The target is a DNA-binding response regulator of the OmpR family, from Hyphomicrobiales.

Target sequence: MPNTLQNLNILIVEDEVITAMDVAATVEYAGGTVLGPCNSVQDALDLIEHNTIHAAILDVNLRDGDVWPLLERLRAHGIFVIVYSSAGLPKEMTKRHPGLSFFHKPMPHAVLARALINAF

Starting nanobody, numbered sequentially along the chain: QVQLQESGGGLVQAGGSLRLSCAASGITISSVVGAWYRQTPGKQRERIAIILTDGTTSYVDSVKGRFTISRDDAKNTMYLQMNSLIPEDTAVYYCNLIHYSVYRNEKFWGRGTQVTVSS

Modelled complex:
Amino acid sequence: MPNTLQNLNILIVEDEVITAMDVAATVEYAGGTVLGPCNSVQDALDLIEHNTIHAAILDVNLRDGDVWPLLERLRAHGIFVIVYSSAGLPKEMTKRHPGLSFFHKPMPHAVLARALINAF
Amino acid sequence: QVQLQESGGGLVQAGGSLRLSCAASGITISSVVGAWYRQTPGKQRERIAIILTDGTTSYVDSVKGRFTISRDDAKNTMYLQMNSLIPEDTAVYYCNLIHYSVYRNEKFWGRGTQVTVSS
């Protein structure tokens, strides 16, 4: 197996339980360590504060707040971010982050793992 | 134009130490993620150490406690201090810098430096 997620901590922020579990299993199968999965912006902020994070997978459809400040905080700290969502990116976010990794739900789990591996 | 130049490799007896250097030009080392990879013939390149922009470091288990990644921002140079070397550490070592810009992810690789650990 060429590249893996070994020694990488991956934050998963997703409020749909089955999706969160499937994405977490995909990351773990590729050798990564999952932080979370968590279902809220506040839980994600707590994890960021107390853990080393190498990359994150974020859903835009969270109940407790706007994911975009969370995304900007992660990118400012040099953390690779994937947005995985059934909602499209707002034009403002596309303009501010033209190179942002975005994947539209649904998709094969291996696509997310490959994207994480290729970022390193 | 970004350029990375590794140095510090060579032949060393088991139990010995080496320090690898990765001098960077065209990119500010404190603004990027840094990593060291190693590769033995016939195997895939393995990421063994990471340093984040805030200075936080992570290691694979096989080198933890023996290897230290660091950087010197004034010299724009990343280092890998390798202590307690064993023959299994024999490989080509590559430095890697990754810039996650708003426009795209950019990866830069050194040419590699051979480390050979004799018993």
């Amino acid at each position: 197996m060429p590249n893996t997620l070994q020694n990488l901590n991956i934050l998963i922020v997703e409020d749909e339980v089955i999706t969160a579990m499937d994405v977490a299993a995909t990351v773990e199968y590729a050798g990564g360590t999952v932080l979370g999965p968590c279902n809220s912006v506040q839980d994600a902020l707590d994890l960021i504060e107390h853990n080393t994070i190498h990359a994150a997978i974020l859903d835009v459809n969270l109940r407790d707040g706007d994911v975009w400040p969370l995304l900007e905080r992660l990118r400012a700290h040099g953390i690779f971010v994937i947005v995985y969502s059934s909602a499209g990116l707002p034009k403002e976010m596309t303009k501010r982050h033209p190179g942002l990794s975005f994947f539209h739900k649904p998709m094969p789990h291996a696509v997310l793992a490959r994207a994480l591996i290729n970022a390193f | 134009q970004v350029q990375l130049q590794e140095s510090g490799g060579g032949l060393v007896q088991a139990g010995g130490s080496l320090r690898l250097s990765c001098a960077a030009s065209g990119i500010t080392i404190s603004s990027v993620v840094g990593a060291w990879y190693r590769q033995t013939p016939g195997k895939q390149r393995e990421r063994i150490a990471i340093i984040l922009t805030d200075g936080t470091t992570s290691y694979v288990d096989s080198v933890k406690g023996r290897f230290t990644i660091s950087r010197d921002d004034a010299k724009n140079t990343m280092y890998l201090q390798m202590n307690s070397l064993i023959p299994e550490d024999t490989a080509v070592y590559y430095c890697n810098l990754i810039h996650y810009s708003v426009y795209r992810n950019e990866k830069f690789w050194g040419r590699g430096t051979q480390v050979t650990v004799s018993s």

All structures and binding effects here were computed, not measured.

The first step was I50S+V102S. In the nanobody, I50 (CDR2) rested against target H54, while V102 (CDR3) touched target H97 and shared a backbone hydrogen bond with target G99. The thing to know about this pair is that it greatly weakened the predicted interaction. No reliable complex emerged, perhaps because two serines offered too little hydrophobic surface, and the starting design remained the parent sequence.

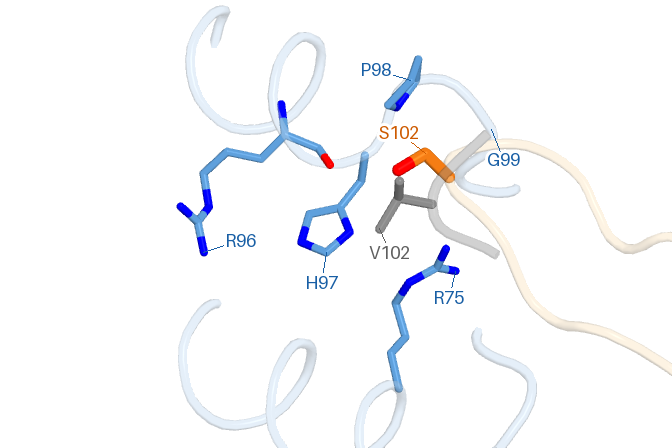
V102S overlaid on the earlier pose near target H97 and G99, with the old side chain gray, the new one orange and target residues blue. These views use one predicted model apiece and draw its polar contacts as dashes; the text counts only contacts that most of the models share.

Next came I29F+S58D+I98L. I29 (CDR1) had no steady contact, S58 (CDR2) hydrogen-bonded to target H54, and I98 (CDR3) leaned on target F120. Predicted engagement waned sharply, and the variant was dropped. It had no dependable binding geometry, so the contacts could not identify a culprit.

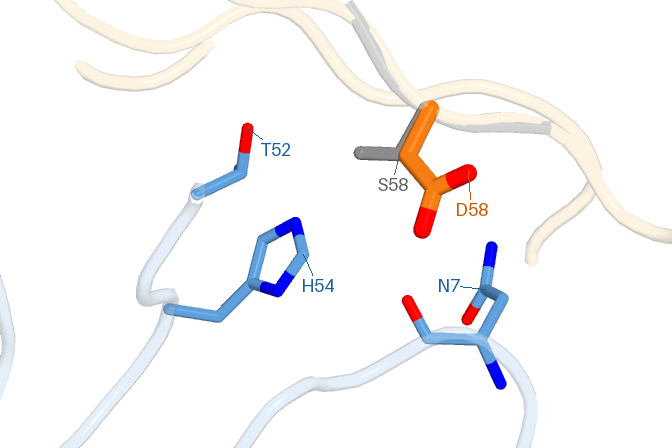
S58D overlaid on the earlier pose, near target N7, T52 and H54.

V102P+R104G replaced the valine beside target H97 and a CDR3 arginine that grazed target G99. This pair is worth a look because it severely impaired modelled binding. No convincing pose remained, possibly because proline, which restricts the backbone and lacks an amide hydrogen, and flexible glycine reshaped the loop.

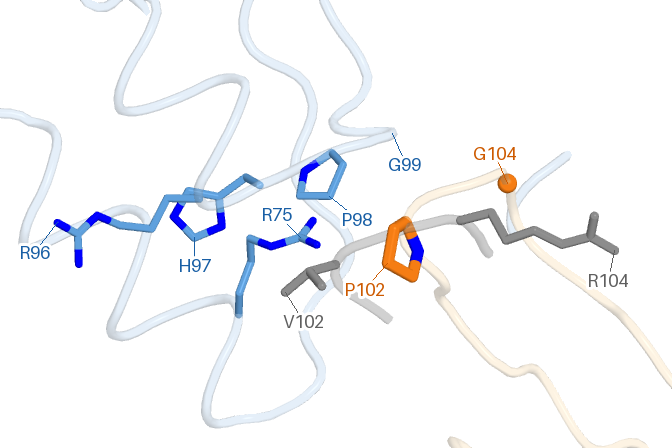
V102P+R104G near target R75 and R96 through G99.

In L52Q+S58N+Y100W+S101A, L52 (CDR2) had brushed target T52, I53 and H54, and S58 had bonded to that histidine. In CDR3, Y100 had sat against target G78, F80 and A119, and the S101 backbone had bonded to target R75. Predicted affinity sank far below that of the parent sequence, which was retained. No trustworthy complex formed; tryptophan may have been too bulky, but nothing isolated its effect.

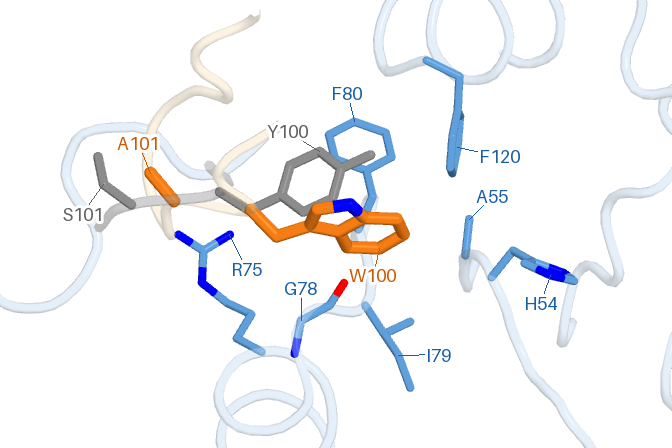
Y100W+S101A overlaid on the earlier pose, near target R75, G78, F80 and F120.

T53L+T56S+H99N+Y100H also spanned CDR2 and CDR3. T53 had bonded to the target's H77 backbone, T56 had touched target T52, H99 had no steady partner, and Y100 had bonded to the target's A119 backbone. The main point is that this set strengthened the predicted interaction, becoming the parent sequence. L53 lay against target H77 and G78, while H100 bonded to the backbones of target G78 and A119 and contacted F80 and F120. A compact ring with two polar nitrogens may have suited that site, helping offset the loss of the binder's V102 backbone bond.

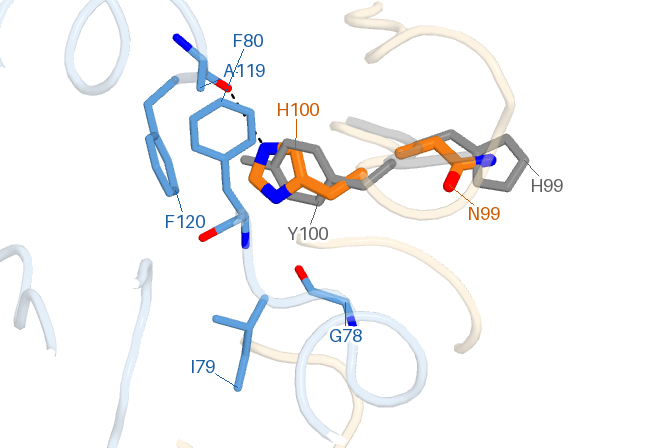
Y100H+H99N near target G78, F80, A119 and F120.

V102A+Y103T shrank two CDR3 residues: V102 now only skimmed target R75 and P98, and Y103 rested on that proline. Computed engagement intensified, and both mutations were kept. T103 still touched target P98, binder N105 gained packing and a hydrogen bond at target A119, and framework R47 bonded to the target's T4 backbone. Smaller side chains may have let the loop settle better.

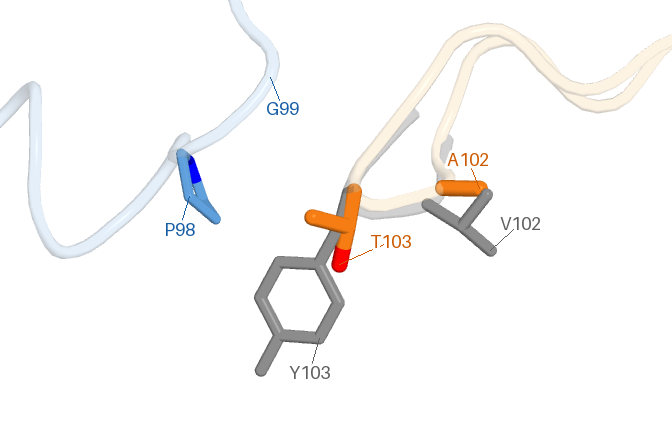
Y103T+V102A near target P98 and G99.

L53M+K107P changed the leucine on target H77 and G78 and a CDR3 lysine that bonded to the target's N118 backbone and lay against F120. The pair deserves attention because it badly impaired predicted binding. M53 kept the leucine's contacts, but P107 made no steady ones, and binder R47, H100 and N105 each lost a hydrogen bond. That suggested proline as the likelier cause.

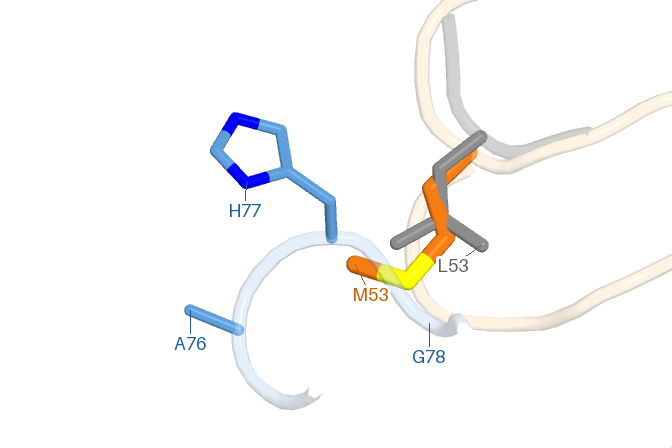
L53M near target A76, H77 and G78.

A102Q+K107R replaced the same lysine and an alanine that grazed target R75. This variant's expected affinity fell below the parent sequence's. R107 kept the bond to target N118 but left F120, Q102 made only glancing contacts, and binder I50 and S58 lost their hold on target H54. Preserving the positive charge was apparently not enough in this combination.

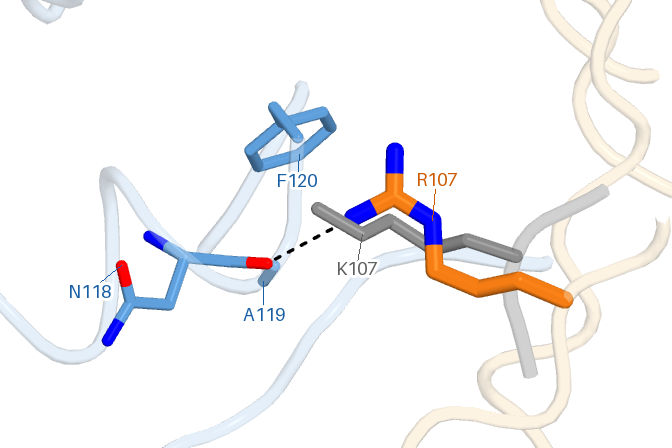
K107R near target N118, A119 and F120.

I29V+S58T altered the noncontacting I29 and the serine bonded to target H54. What matters here is that the modelled interaction strengthened, so both mutations were carried forward. T58 preserved the hydrogen bond and added packing against target N7 and H54. Threonine's extra methyl group was a plausible reason, although V29 could have helped indirectly.

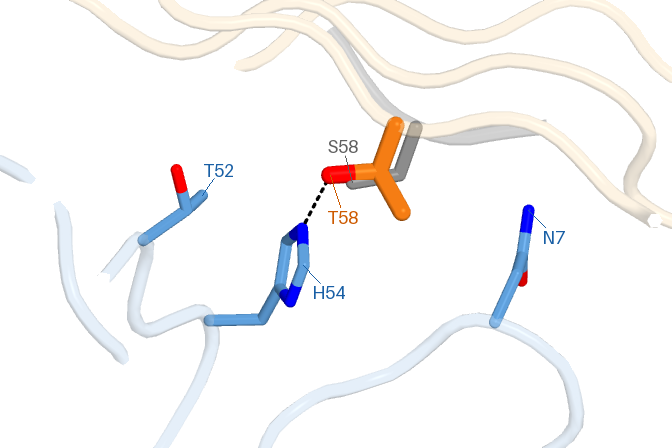
S58T near target N7, T52 and H54.

I50G+H100V+N105Y+K107F followed. I50 had contacted target H54, and the other three had bonded to the target's backbone: H100 at G78, F80 and A119, N105 at A119, and K107 at N118. Predicted engagement dropped steeply. No reliable pose was found, plausibly because none of the replacements could reproduce those polar contacts.

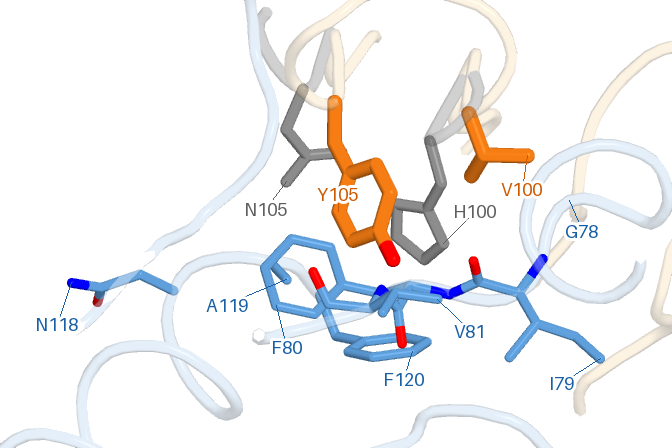
N105Y+H100V overlaid on the earlier pose, near target G78, F80, N118 and A119.

T58S+H100I reverted the threonine on target N7 and H54 and again replaced the backbone-bonding histidine. It is instructive because computed binding was greatly impaired. I100 touched target G78 and F80, but its side chain could not hydrogen-bond, and S58 bonded to the target's N7 backbone instead of H54. This fitted a preference for a polar ring at position 100, though the reversion may also have contributed.

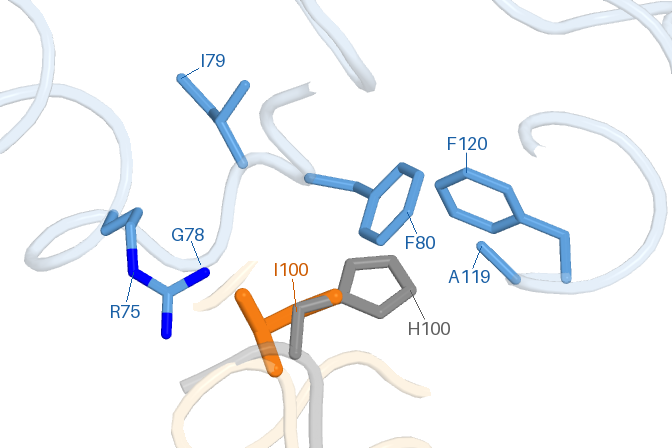
H100I near target G78, F80, A119 and F120.

I50F+L53H put rings in place of the isoleucine on target H54 and the leucine on target H77 and G78. Predicted affinity ended far below the parent sequence's. Yet F50 reached target L8, H54 and F120, and H53 bonded to the backbones of target A76 and G78. Binder R47 and T58 lost contacts with target N7, hinting at a shifted fit, but the contacts did not explain so large a drop.

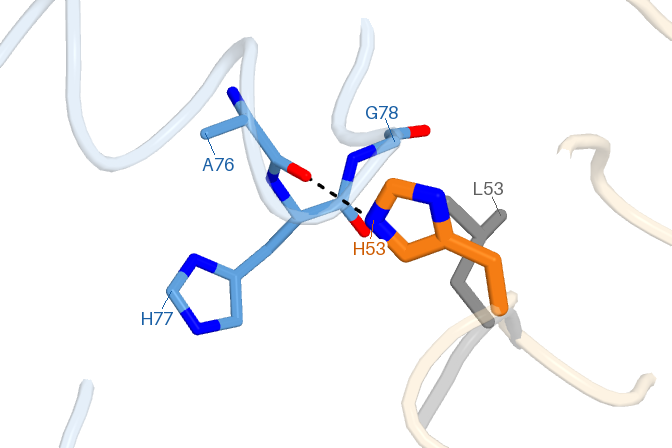
L53H near target A76, H77 and G78.

V33L+I50M+Y59D+S101A was built on the same parent sequence. V33 (CDR1) had grazed target G78, I50 had rested on target H54, Y59 (CDR2) had skimmed target N7, and S101 had bonded to the target's R75 backbone. The upshot was a weaker predicted interaction. L33 reached target F120 and M50 added target L8, but hydrogen bonds from binder positions 47, 101 and 105 disappeared. The extra packing seemingly did not repay those losses.

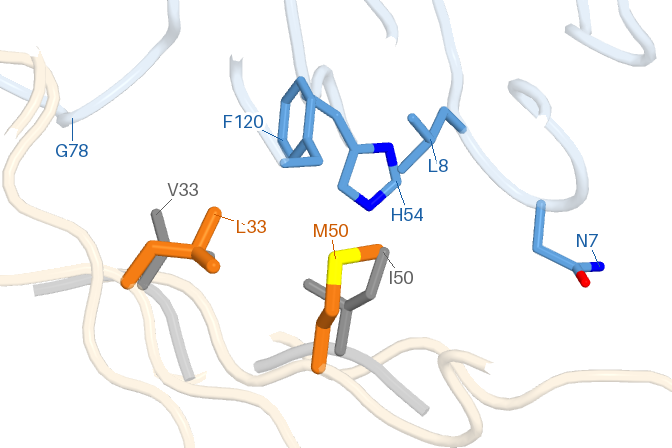
I50M+V33L near target L8, H54 and F120.

V33M+L52T+S101N revisited the valine near target G78 and the serine bonded to target R75, along with L52, by then resting on target H54. Modelled engagement intensified, making this the parent sequence. M33 spanned target H54 and F120, binder T52 made only light contacts, and N101 kept the bond to target R75. Flexible methionine may have taken over the leucine's packing role.

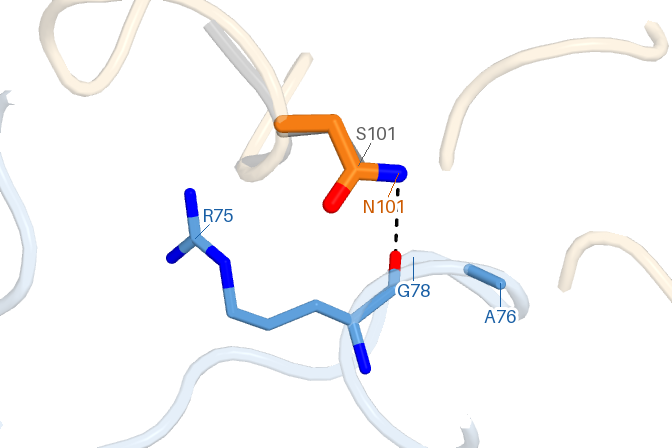
S101N near target R75, A76 and G78.

L53F+N101P replaced the leucine on target H77 and G78 and the asparagine bonded to target R75. The thing to note is that the predicted interaction weakened greatly. F53 held only target H77, P101 lost the hydrogen bond, and binder M33 slipped off target H54. Either the bulkier ring or a stiffened CDR3 could have disturbed the fit.

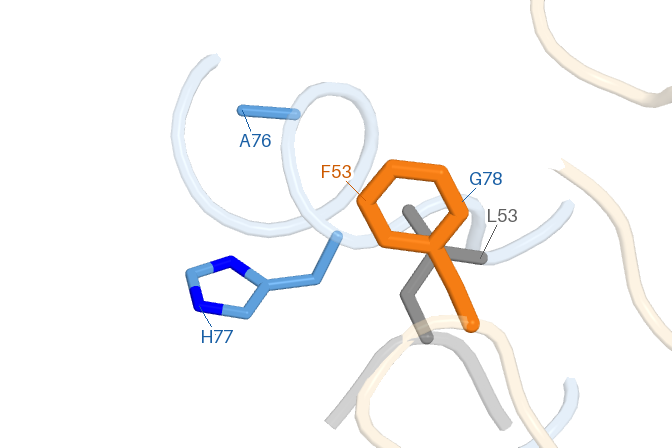
L53F near target A76, H77 and G78.

In I50S+S56A+N105E, I50 had touched target N7 and H54, S56 had touched target T52, and N105 had bonded to the target's A119 backbone. Computed engagement waned sharply. S50 bonded to target H54 and A56 kept its contact, but E105 left target A119. Charged glutamate cannot donate a hydrogen bond to a backbone carbonyl, which, together with lost isoleucine packing, may explain the decline.

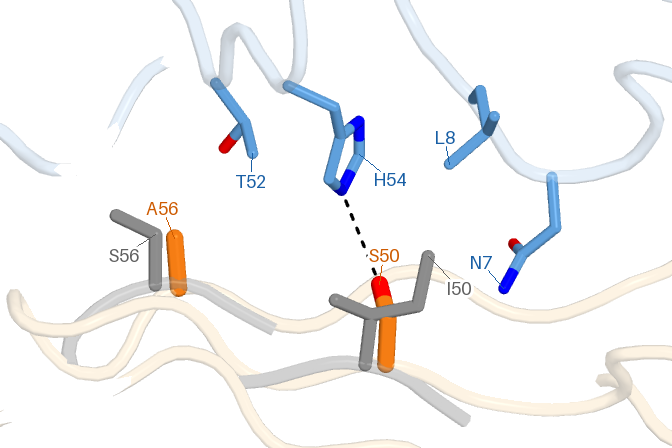
I50S+S56A near target N7, L8, T52 and H54.

The best design overall was therefore I29V+V33M+L52T+T53L+T56S+S58T+H99N+Y100H+S101N+V102A+Y103T, with a confidently modelled interface and far better predicted binding than the start.

Final sequence: QVQLQESGGGLVQAGGSLRLSCAASGITVSSVMGAWYRQTPGKQRERIAIITLDGSTTYVDSVKGRFTISRDDAKNTMYLQMNSLIPEDTAVYYCNLINHNATRNEKFWGRGTQVTVSS

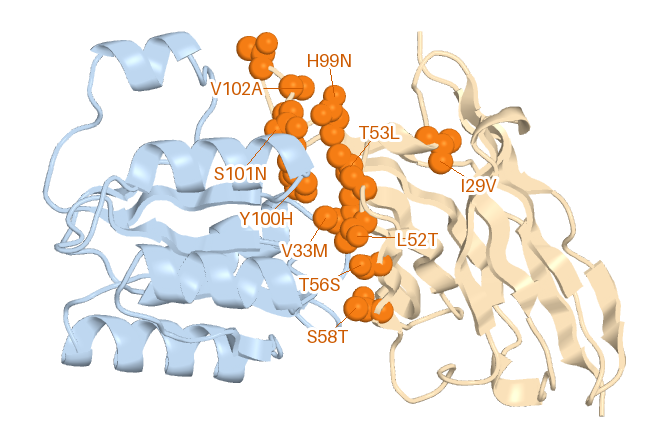
The final complex, with the target pale blue, the binder pale orange and side chains changed from the start as orange spheres.

For this target, the predictions favor a CDR3 that offers polar groups to exposed backbone: N101 to target R75, N105 to target A119, and K107 to target N118. They favor small residues at binder positions 102 and 103, and histidine at 100. In the final model that ring nestled among target G78, I79, F80, A119 and F120 without its earlier hydrogen bonds, so its shape may matter as much as its polarity.

Elsewhere they favor medium-sized nonpolar side chains, with M33, I50 and I98 around target H54 and F120, and L53 on target H77 and G78. T58 supplied both packing and hydrogen bonds to target N7 and H54, while framework Y37 and R47 held backbone near the target's two termini.

The predictions argue against proline at binder positions 101, 102 or 107, aromatic rings at 53, aliphatic residues at 100, and replacing I50, N105 or K107. Because every step combined mutations, each of these preferences remains an inference.